# A nanobody against a Trichoderma ABM domain-containing protein

One arginine stood out on the helical face of this target, an ABM domain-containing protein from Trichoderma. In the starting nanobody model, it touched three consecutive CDR3 residues through packing, a hydrogen bond and a salt bridge.

Target sequence: MSTSEAIHQCVFIYPKPDKLDQVRQIFKQLADAAQADEPGSLVWAVHERDISAGEPMIVVWEIYENAAARLAHRQNPVHVKLVRVLTEDGLFARPVEIMPLNHLAGSLGPGLKKV

Starting nanobody: QVQLVESGGGLVQPGGSLRLSCAASGSLFSLSVMGWYRQAPGKQRELVAHIFVNGYTDYADSVKGRFTISRDNAKNTVYLQMNSLKPEDTAVYYCNERLVTDDPSVGPLGLGKDSWGQGTQVTVSS

This is the structural model for those sequences.
Amino acid sequence: MSTSEAIHQCVFIYPKPDKLDQVRQIFKQLADAAQADEPGSLVWAVHERDISAGEPMIVVWEIYENAAARLAHRQNPVHVKLVRVLTEDGLFARPVEIMPLNHLAGSLGPGLKKV
Amino acid sequence: QVQLVESGGGLVQPGGSLRLSCAASGSLFSLSVMGWYRQAPGKQRELVAHIFVNGYTDYADSVKGRFTISRDNAKNTVYLQMNSLKPEDTAVYYCNERLVTDDPSVGPLGLGKDSWGQGTQVTVSS
């Protein structure tokens, strides 16, 4: 039976300090592609740790309509191309962490706009 | 274990055409990004074309308009139609497969490792 249950996760990225700008640009491109091409990527929002708060870290908050939508995200040509760069060019200080989440409570406010 | 077997290479005159085929076995072909790479003597292997699961294609600038990548998921086969061949197209052509799934054992961010065929020689000379 096909599941329609939404998939919630956070992905934590730890760029090397001297690679931070390159990683920022890659995640901006990934976010743009999700917005343009991936209607089943319901939330794909990239945040970064304030530079004054410690080592560089990027967090992607992701909500997919279902498992098929997450697979479609992973198979987006932009995603495939940029993930190759991320994983093969030594850009990370630590391994990527993917944290599966269950929705507990809450909703998006009515004034929230994509940035 | 994924196995990729190329065929269709050979000797051809400049301006000629060849069609390469790559048959895949032991893979989830319908979930894979398929591609062709080439390597000339003394050079690094370089991308020629990719075809993505959704049918999107991407080409190296040097082959755009002359080469066409296609796939047949029912036959687990990817093709490269090479038209208007030039001497600089001479190389060993390698089939490439990269699996993309939700399975965490495949790799972080869902991108598997490259699988390669043994290659097929294409020679363009008068």
């Amino acid at each position: 039976m096909s599941t329609s249950e939404a998939i919630h996760q956070c992905v934590f990225i730890y760029p090397k300090p001297d690679k931070l700008d390159q990683v920022r640009q890659i995640f901006k491109q990934l976010a743009d592609a999700a917005q343009a091409d991936e209607p089943g990527s319901l939330v794909w929002a990239v945040h970064e740790r304030d530079i004054s708060a410690g080592e560089p870290m990027i967090v992607v908050w992701e909500i997919y309509e279902n498992a098929a939508a997450r697979l479609a995200h992973r198979q987006n040509p932009v995603h495939v191309k940029l993930v190759r760069v991320l994983t093969e060019d030594g850009l990370f200080a630590r391994p990527v962490e993917i944290m599966p989440l269950n929705h507990l409570a809450g909703s998006l406010g009515p004034g929230l706009k994509k940035v | 274990q994924v196995q990729l077997v190329e065929s269709g290479g050979g000797l051809v005159q400049p301006g000629g055409s060849l069609r390469l085929s790559c048959a895949a076995s032991g893979s989830l072909f319908s979930l894979s990004v398929m591609g062709w790479y080439r390597q000339a003597p003394g050079k690094q292997r370089e991308l020629v074309a990719h075809i993505f699961v959704n049918g999107y294609t991407d080409y190296a600038d040097s082959v755009k308009g002359r080469f066409t990548i296609s796939r047949d998921n029912a036959k687990n086969t990817v093709y490269l139609q090479m038209n208007s061949l030039k001497p600089e197209d001479t190389a060993v052509y390698y089939c490439n497969e990269r699996l993309v799934t939700d399975d965490p054992s495949v790799g972080p961010l869902g991108l598997g490792k490259d699988s390669w065929g043994q290659g097929t020689q294409v020679t363009v000379s008068s």

All structures and changes in binding here came from computation, and none was measured. Numbering runs sequentially along each chain, without an antibody scheme.

That arginine was R74, and the target's R70, K81 and R84 added more positive charge nearby. The binder's CDR2 lay over target residues Q75, P77, V80 and K81, while two CDR3 leucines reached V83. Each mutant was built on the best design so far, called the reference, and compared with it.

## CDR2 and the flanks of CDR3

The first mutant modeled was V53N+D58Q, and it appeared to impair binding. In CDR2, V53 had packed on the target's Q75, and D58 had formed a salt bridge with its K81. The mutant had no reliable pose. Glutamine lacks the charge for that bridge, a plausible cost, though the polar replacement at 53 may also have mattered.

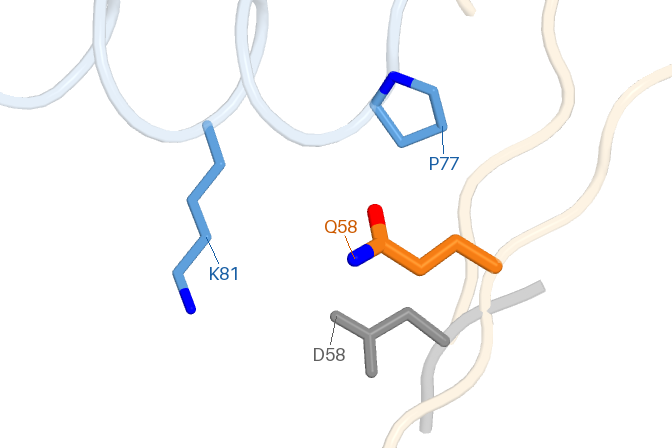
D58Q near target P77 and K81, with the old side chain gray, the new one orange and target residues blue. Throughout, dashed lines are the polar contacts of just the one model drawn; a bond that most other predictions lack is treated as absent in the text.

According to the prediction, F52S+Y56P+R98G+T101A bound worse than the reference. The CDR2 aromatics F52 and Y56 had covered the target's P77, with F52 also reaching V80 and K81. In CDR3, R98 had paired with target E88, and T101 had made a backbone hydrogen bond to R74. No dependable pose emerged. Stripping this much side chain probably removed useful packing, but no single substitution could be blamed.

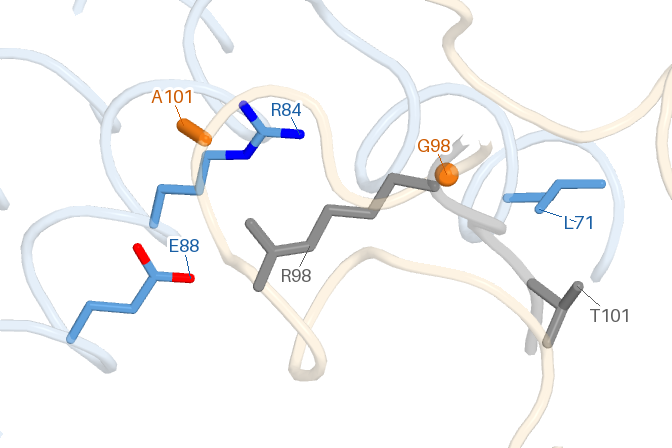
R98G and T101A, laid onto the reference pose, near target L71, R84 and E88.

Between the reference and F52Y+D114E, the better predicted binder was the mutant. Y52 kept the ring against the target's P77 and V80 but no longer packed on K81. In CDR3, D114 had bridged to target R84 while sitting near the like-charged E88, whereas E114 only grazed R84. The binder's D102 gained a backbone hydrogen bond to R74. These mixed changes did not clearly explain the gain, and both substitutions were carried forward.

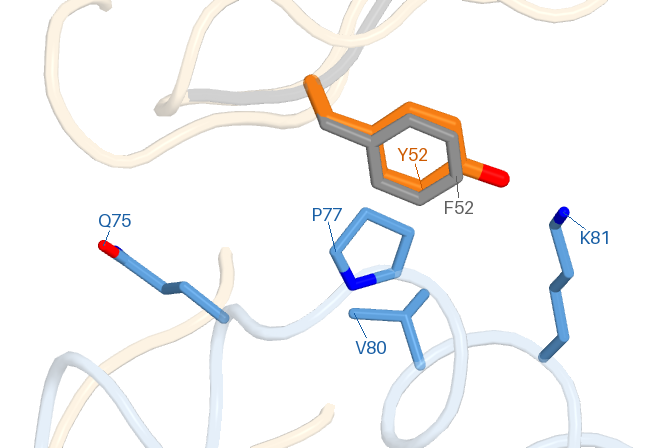
F52Y beside target Q75, P77, V80 and K81.

Applied to this reference, V100A+P108L was predicted to be detrimental. V100 had packed on the target's R74 and Q75 and made a backbone hydrogen bond to Q75, while P108 rested on T87. The mutant could not be placed with confidence. Alanine offers less packing surface and leucine lacks proline's backbone restraint, so either could have unsettled CDR3.

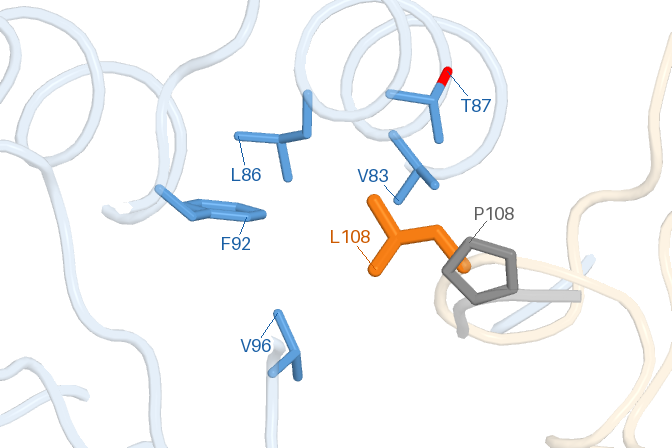
P108L near target V83, L86, T87, F92 and V96.

## The hydrophobic patch around V83

L109E+L111K greatly weakened the predicted interaction. Both CDR3 leucines had packed on the target's V83, and L111 also lay against R84. No trustworthy pose remained. Charged groups are costly to bury against a valine, and a lysine at 111 would probably have been repelled by R84 as well.

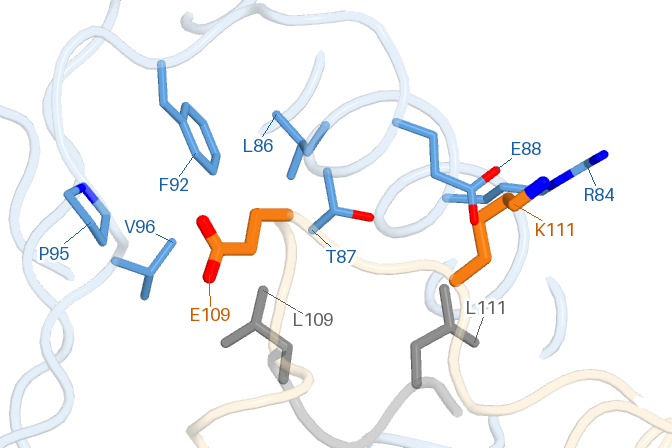
L109E and L111K, laid onto the reference pose, near target R84, L86, T87, E88, F92 and V96.

Y52L+L109P strongly destabilized the modeled complex and left its pose uncertain. Y52 had covered the target's P77 and V80, and L109 had touched V83. Both replacements were nonpolar, which suggested that greasiness alone was not enough. Leucine lacks the flat ring, and proline shortens the reach while constraining the backbone.

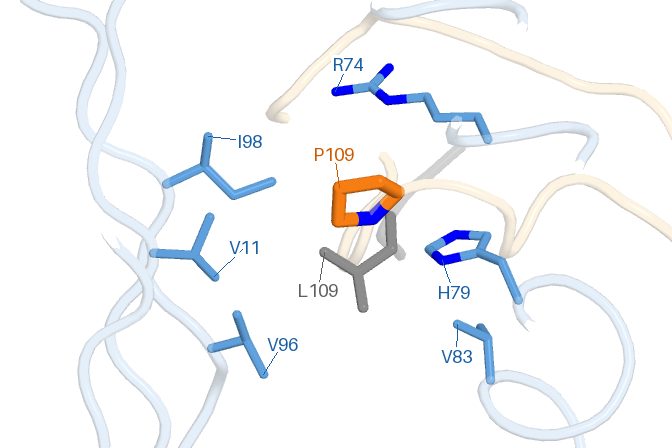
L109P near target V11, R74, H79, V83, V96 and I98.

## R74 and the helical face beside it

The single substitution P104D appeared to enhance binding in the model. P104, in CDR3, had made no lasting target contact, whereas D104 formed a salt bridge with R74. The binder's L109 gained a backbone hydrogen bond to R74 and packing on I98, and D102 moved its backbone hydrogen bond from R74 to R70.

With nothing else altered, the credit belonged to this substitution. The likely reason was charge complementarity, perhaps helped by freeing the loop from a proline. This mutant became the reference.

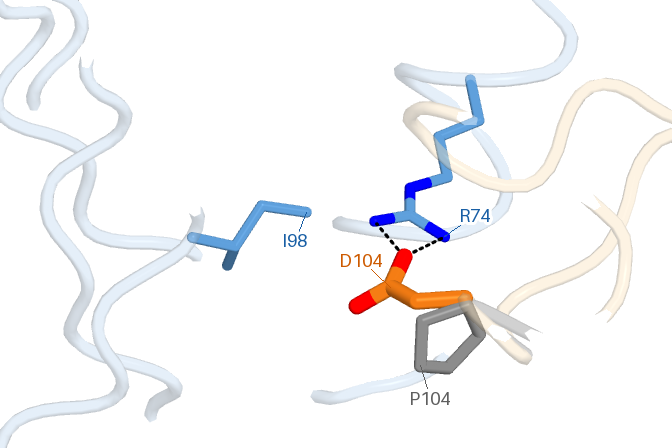
P104D beside target R74 and I98.

By prediction, H50W+V53H bound far worse than the reference, even though both CDR2 positions gained contacts. H50 had had no steady partner, while W50 packed on the target's V80, K81 and R84. H53 kept the packing on Q75 and added a hydrogen bond to it.

Elsewhere, D104 and L109 picked up contacts, but the binder lost R98's packing on R84, V100's backbone bond to Q75 and P108's packing on T87. The larger rings may have displaced CDR3, although the contacts alone did not account for so large a drop.

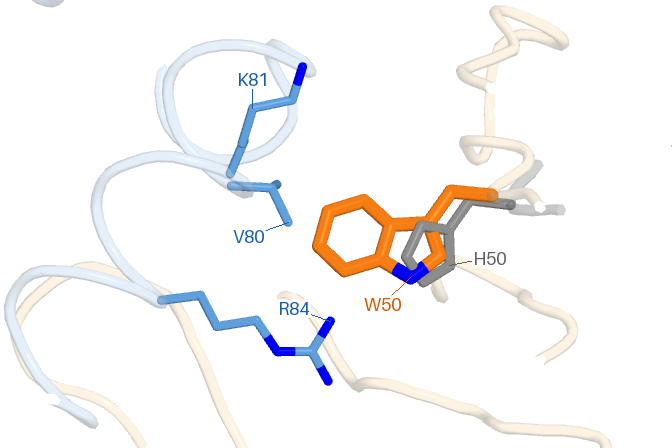
H50W against target V80, K81 and R84.

Set against G110L+L111F, the reference was by far the better predicted binder. G110 had only brushed the target's R74, while L111 packed on V83 and R84. The mutant found no convincing pose. Two enlarged neighbors may have crowded this stretch of CDR3, or the loop may have needed glycine's flexibility.

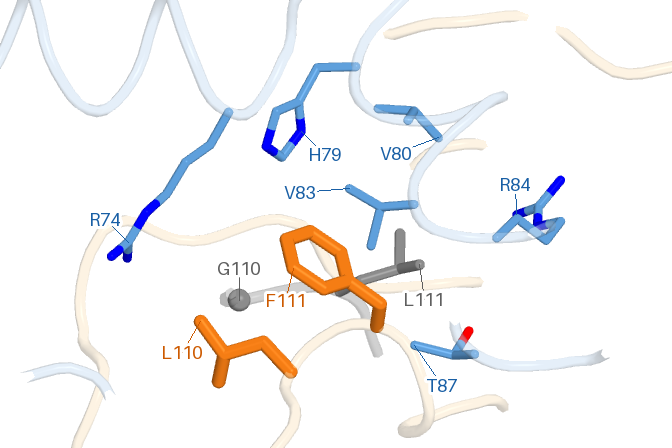
G110L and L111F near target R74, H79, V80, V83, R84 and T87.

## The CDR loops from R70 to R84

L31R+S32N+V53P+R98L was predicted to be beneficial. In CDR1, L31 had scarcely reached the target's L71 and Q75, but R31 packed on L71 and made a backbone hydrogen bond to Q75. Position 32 still had no stable contact, and P53 packed on Q75 as valine had. L98 only skimmed V80 and R84, giving up the salt bridge to E88 but removing a positive charge from beside R84.

CDR3 also shifted. D104 gained a salt bridge to R70, and P108 left T87 for I98 and a backbone bond to R74. The backbone bonds from V100 to Q75 and L109 to R74 disappeared. Relief of repulsion was a plausible contributor, but no substitution was isolated, and all four were kept.

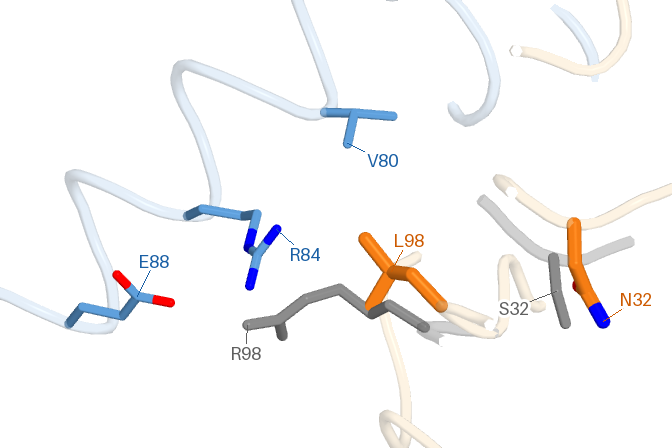
R98L and S32N, with target V80, R84 and E88.

D102S+P108A sharply weakened the computed interaction. S102 kept the backbone hydrogen bond to the target's R70 and added one to R74. A108, however, lost proline's backbone bond to R74 and its packing on I98, and only grazed V83. That loss, or the removal of a negative charge near two arginines, could have outweighed the new bond.

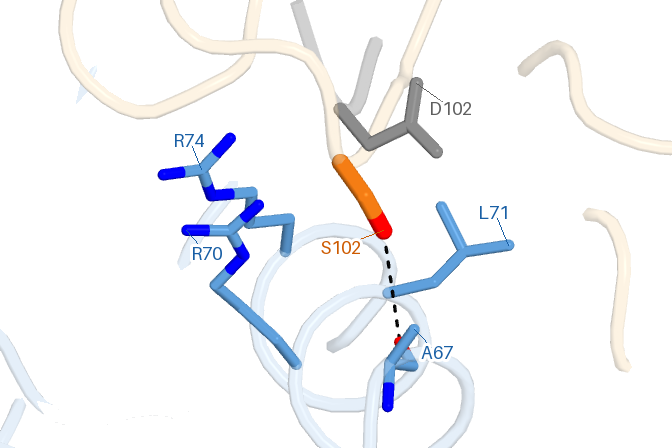
D102S near target A67, R70, L71 and R74.

H50Y+L98Y+T101E+L109D heavily destabilized the predicted complex, leaving no credible pose. H50 and L98 had made only glancing contact near the target's R84, and T101 had a backbone bond to R74. L109 had by then settled against V83, F92 and V96, with a backbone bond to H79. Aspartate in that nonpolar patch was an obvious suspect, though the two tyrosines and the glutamate could have contributed.

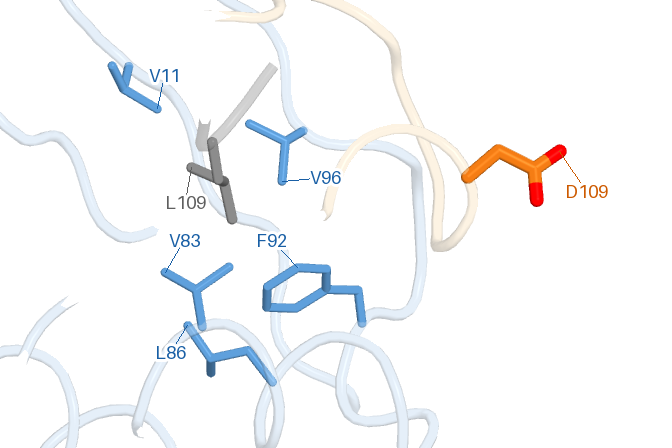
L109D, laid onto the reference pose, near target V11, V83, L86, F92 and V96.

Next came H50E+E114D, which appeared to improve modeled binding. H50 had hardly touched the target's R84, whereas E50 formed a salt bridge with it. E114 had come to bridge R84 in the reference, and the restored D114 made no steady contact. The binder's P108 also gained packing on V96. R84 had in effect swapped a CDR3 partner for a CDR2 one, perhaps with better geometry. The pair entered the reference together.

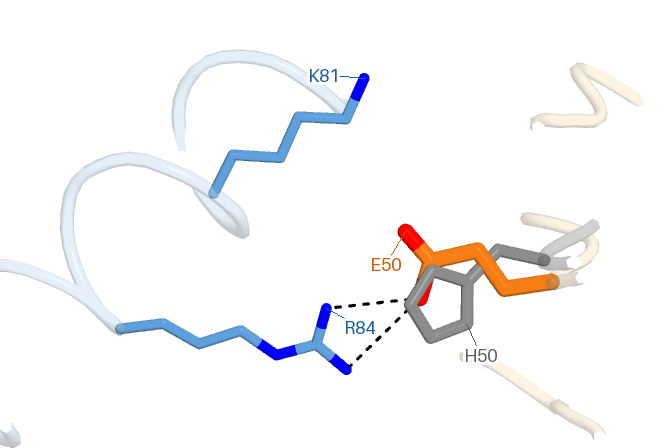
H50E beside target K81 and R84.

The prediction had Y56H+L98E binding much worse than the reference, without a reliable pose. Y56 had packed on the target's P77, and L98 had lightly touched V80 and R84. Histidine offers a smaller, more polar ring. Glutamate might seem suited to R84, but E50 already served that arginine, and a second acid near V80 may have been unwelcome.

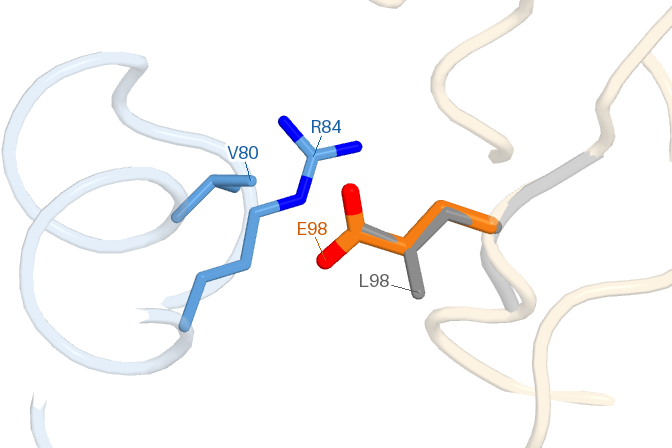
L98E, laid onto the reference pose, near target V80 and R84.

## The CDR3 turn and the Q75 edge

Of the reference and G110L alone, the reference was the much stronger predicted binder. Glycine had barely reached the target's R74. Leucine packed on T87, and the neighboring L109 gained contact with F92. However, the binder lost V33's packing on V80 and the backbone bonds from P108 to R74 and L109 to H79. Glycine probably allowed the loop shape behind those contacts, and its loss alone could have accounted for the earlier G110L+L111F result.

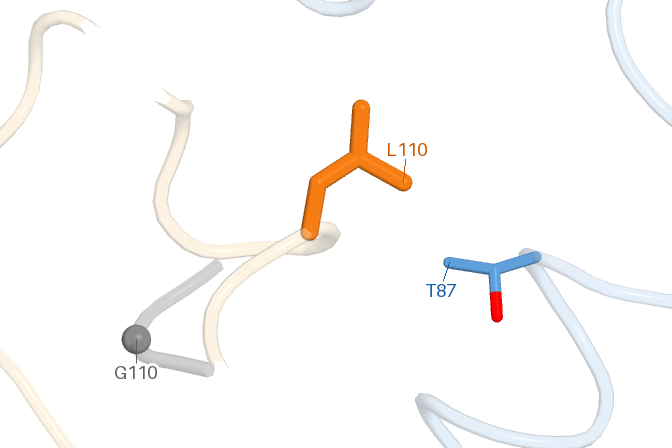
G110L beside target T87, with the old binder laid onto the new pose.

P53N+V100I was predicted to be highly detrimental, and its pose was unresolved. P53 had packed on the target's Q75, and V100 on R74 and Q75. Isoleucine adds just one carbon, so either the fit was tight or the polar asparagine did the damage. The pairing left that question open.

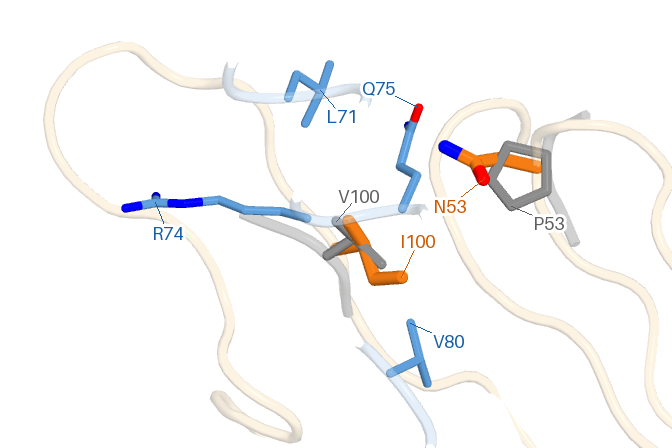
V100I and P53N, laid onto the reference pose, near target L71, R74, Q75 and V80.

## What the target wanted from a binder

The best design overall was the reference reached with H50E+E114D. It differed from the start by L31R+S32N+H50E+F52Y+V53P+R98L+P104D, was predicted to bind far better, and had a confidently modeled interface.

Best design: QVQLVESGGGLVQPGGSLRLSCAASGSLFSRNVMGWYRQAPGKQRELVAEIYPNGYTDYADSVKGRFTISRDNAKNTVYLQMNSLKPEDTAVYYCNELLVTDDDSVGPLGLGKDSWGQGTQVTVSS

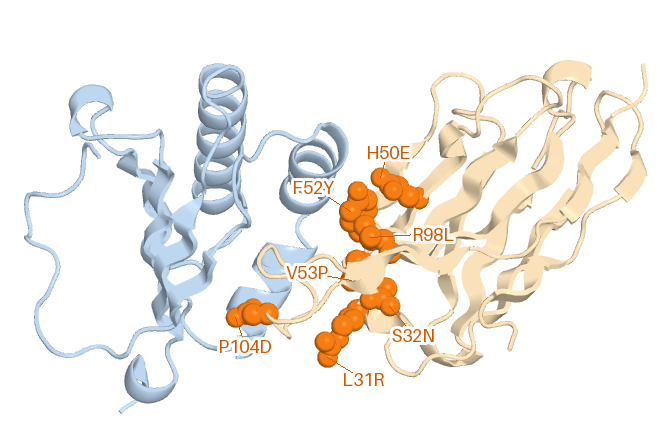
The whole final complex, with the target pale blue, the binder pale orange and side chains that differ from the start as orange spheres.

The predictions favored well-placed acids opposite the target's basic residues: D104 for R70 and R74, E50 for R84, and D58 for K81. Only P104D was shown to help on its own.

They also favored nonpolar cover between those charges. The binder's Y52 and Y56 supplied aromatic rings over P77, V33 met V80, and the compact P53 and V100 met Q75. Leucines at 109 and 111 covered V83, reaching V96 and V80 respectively. Backbone hydrogen bonds involving R31, T101, D102, P108 and L109 completed the interface, with P108 and G110 probably shaping CDR3.

The clearest thing to avoid was leucine in place of G110. With less certainty, because the substitutions came in groups, the predictions disfavored charges at 109 and 111, large aromatics at 50, asparagine or histidine at 53, and losing the ring at 52. Extra contacts did not ensure better predicted binding when existing ones were displaced.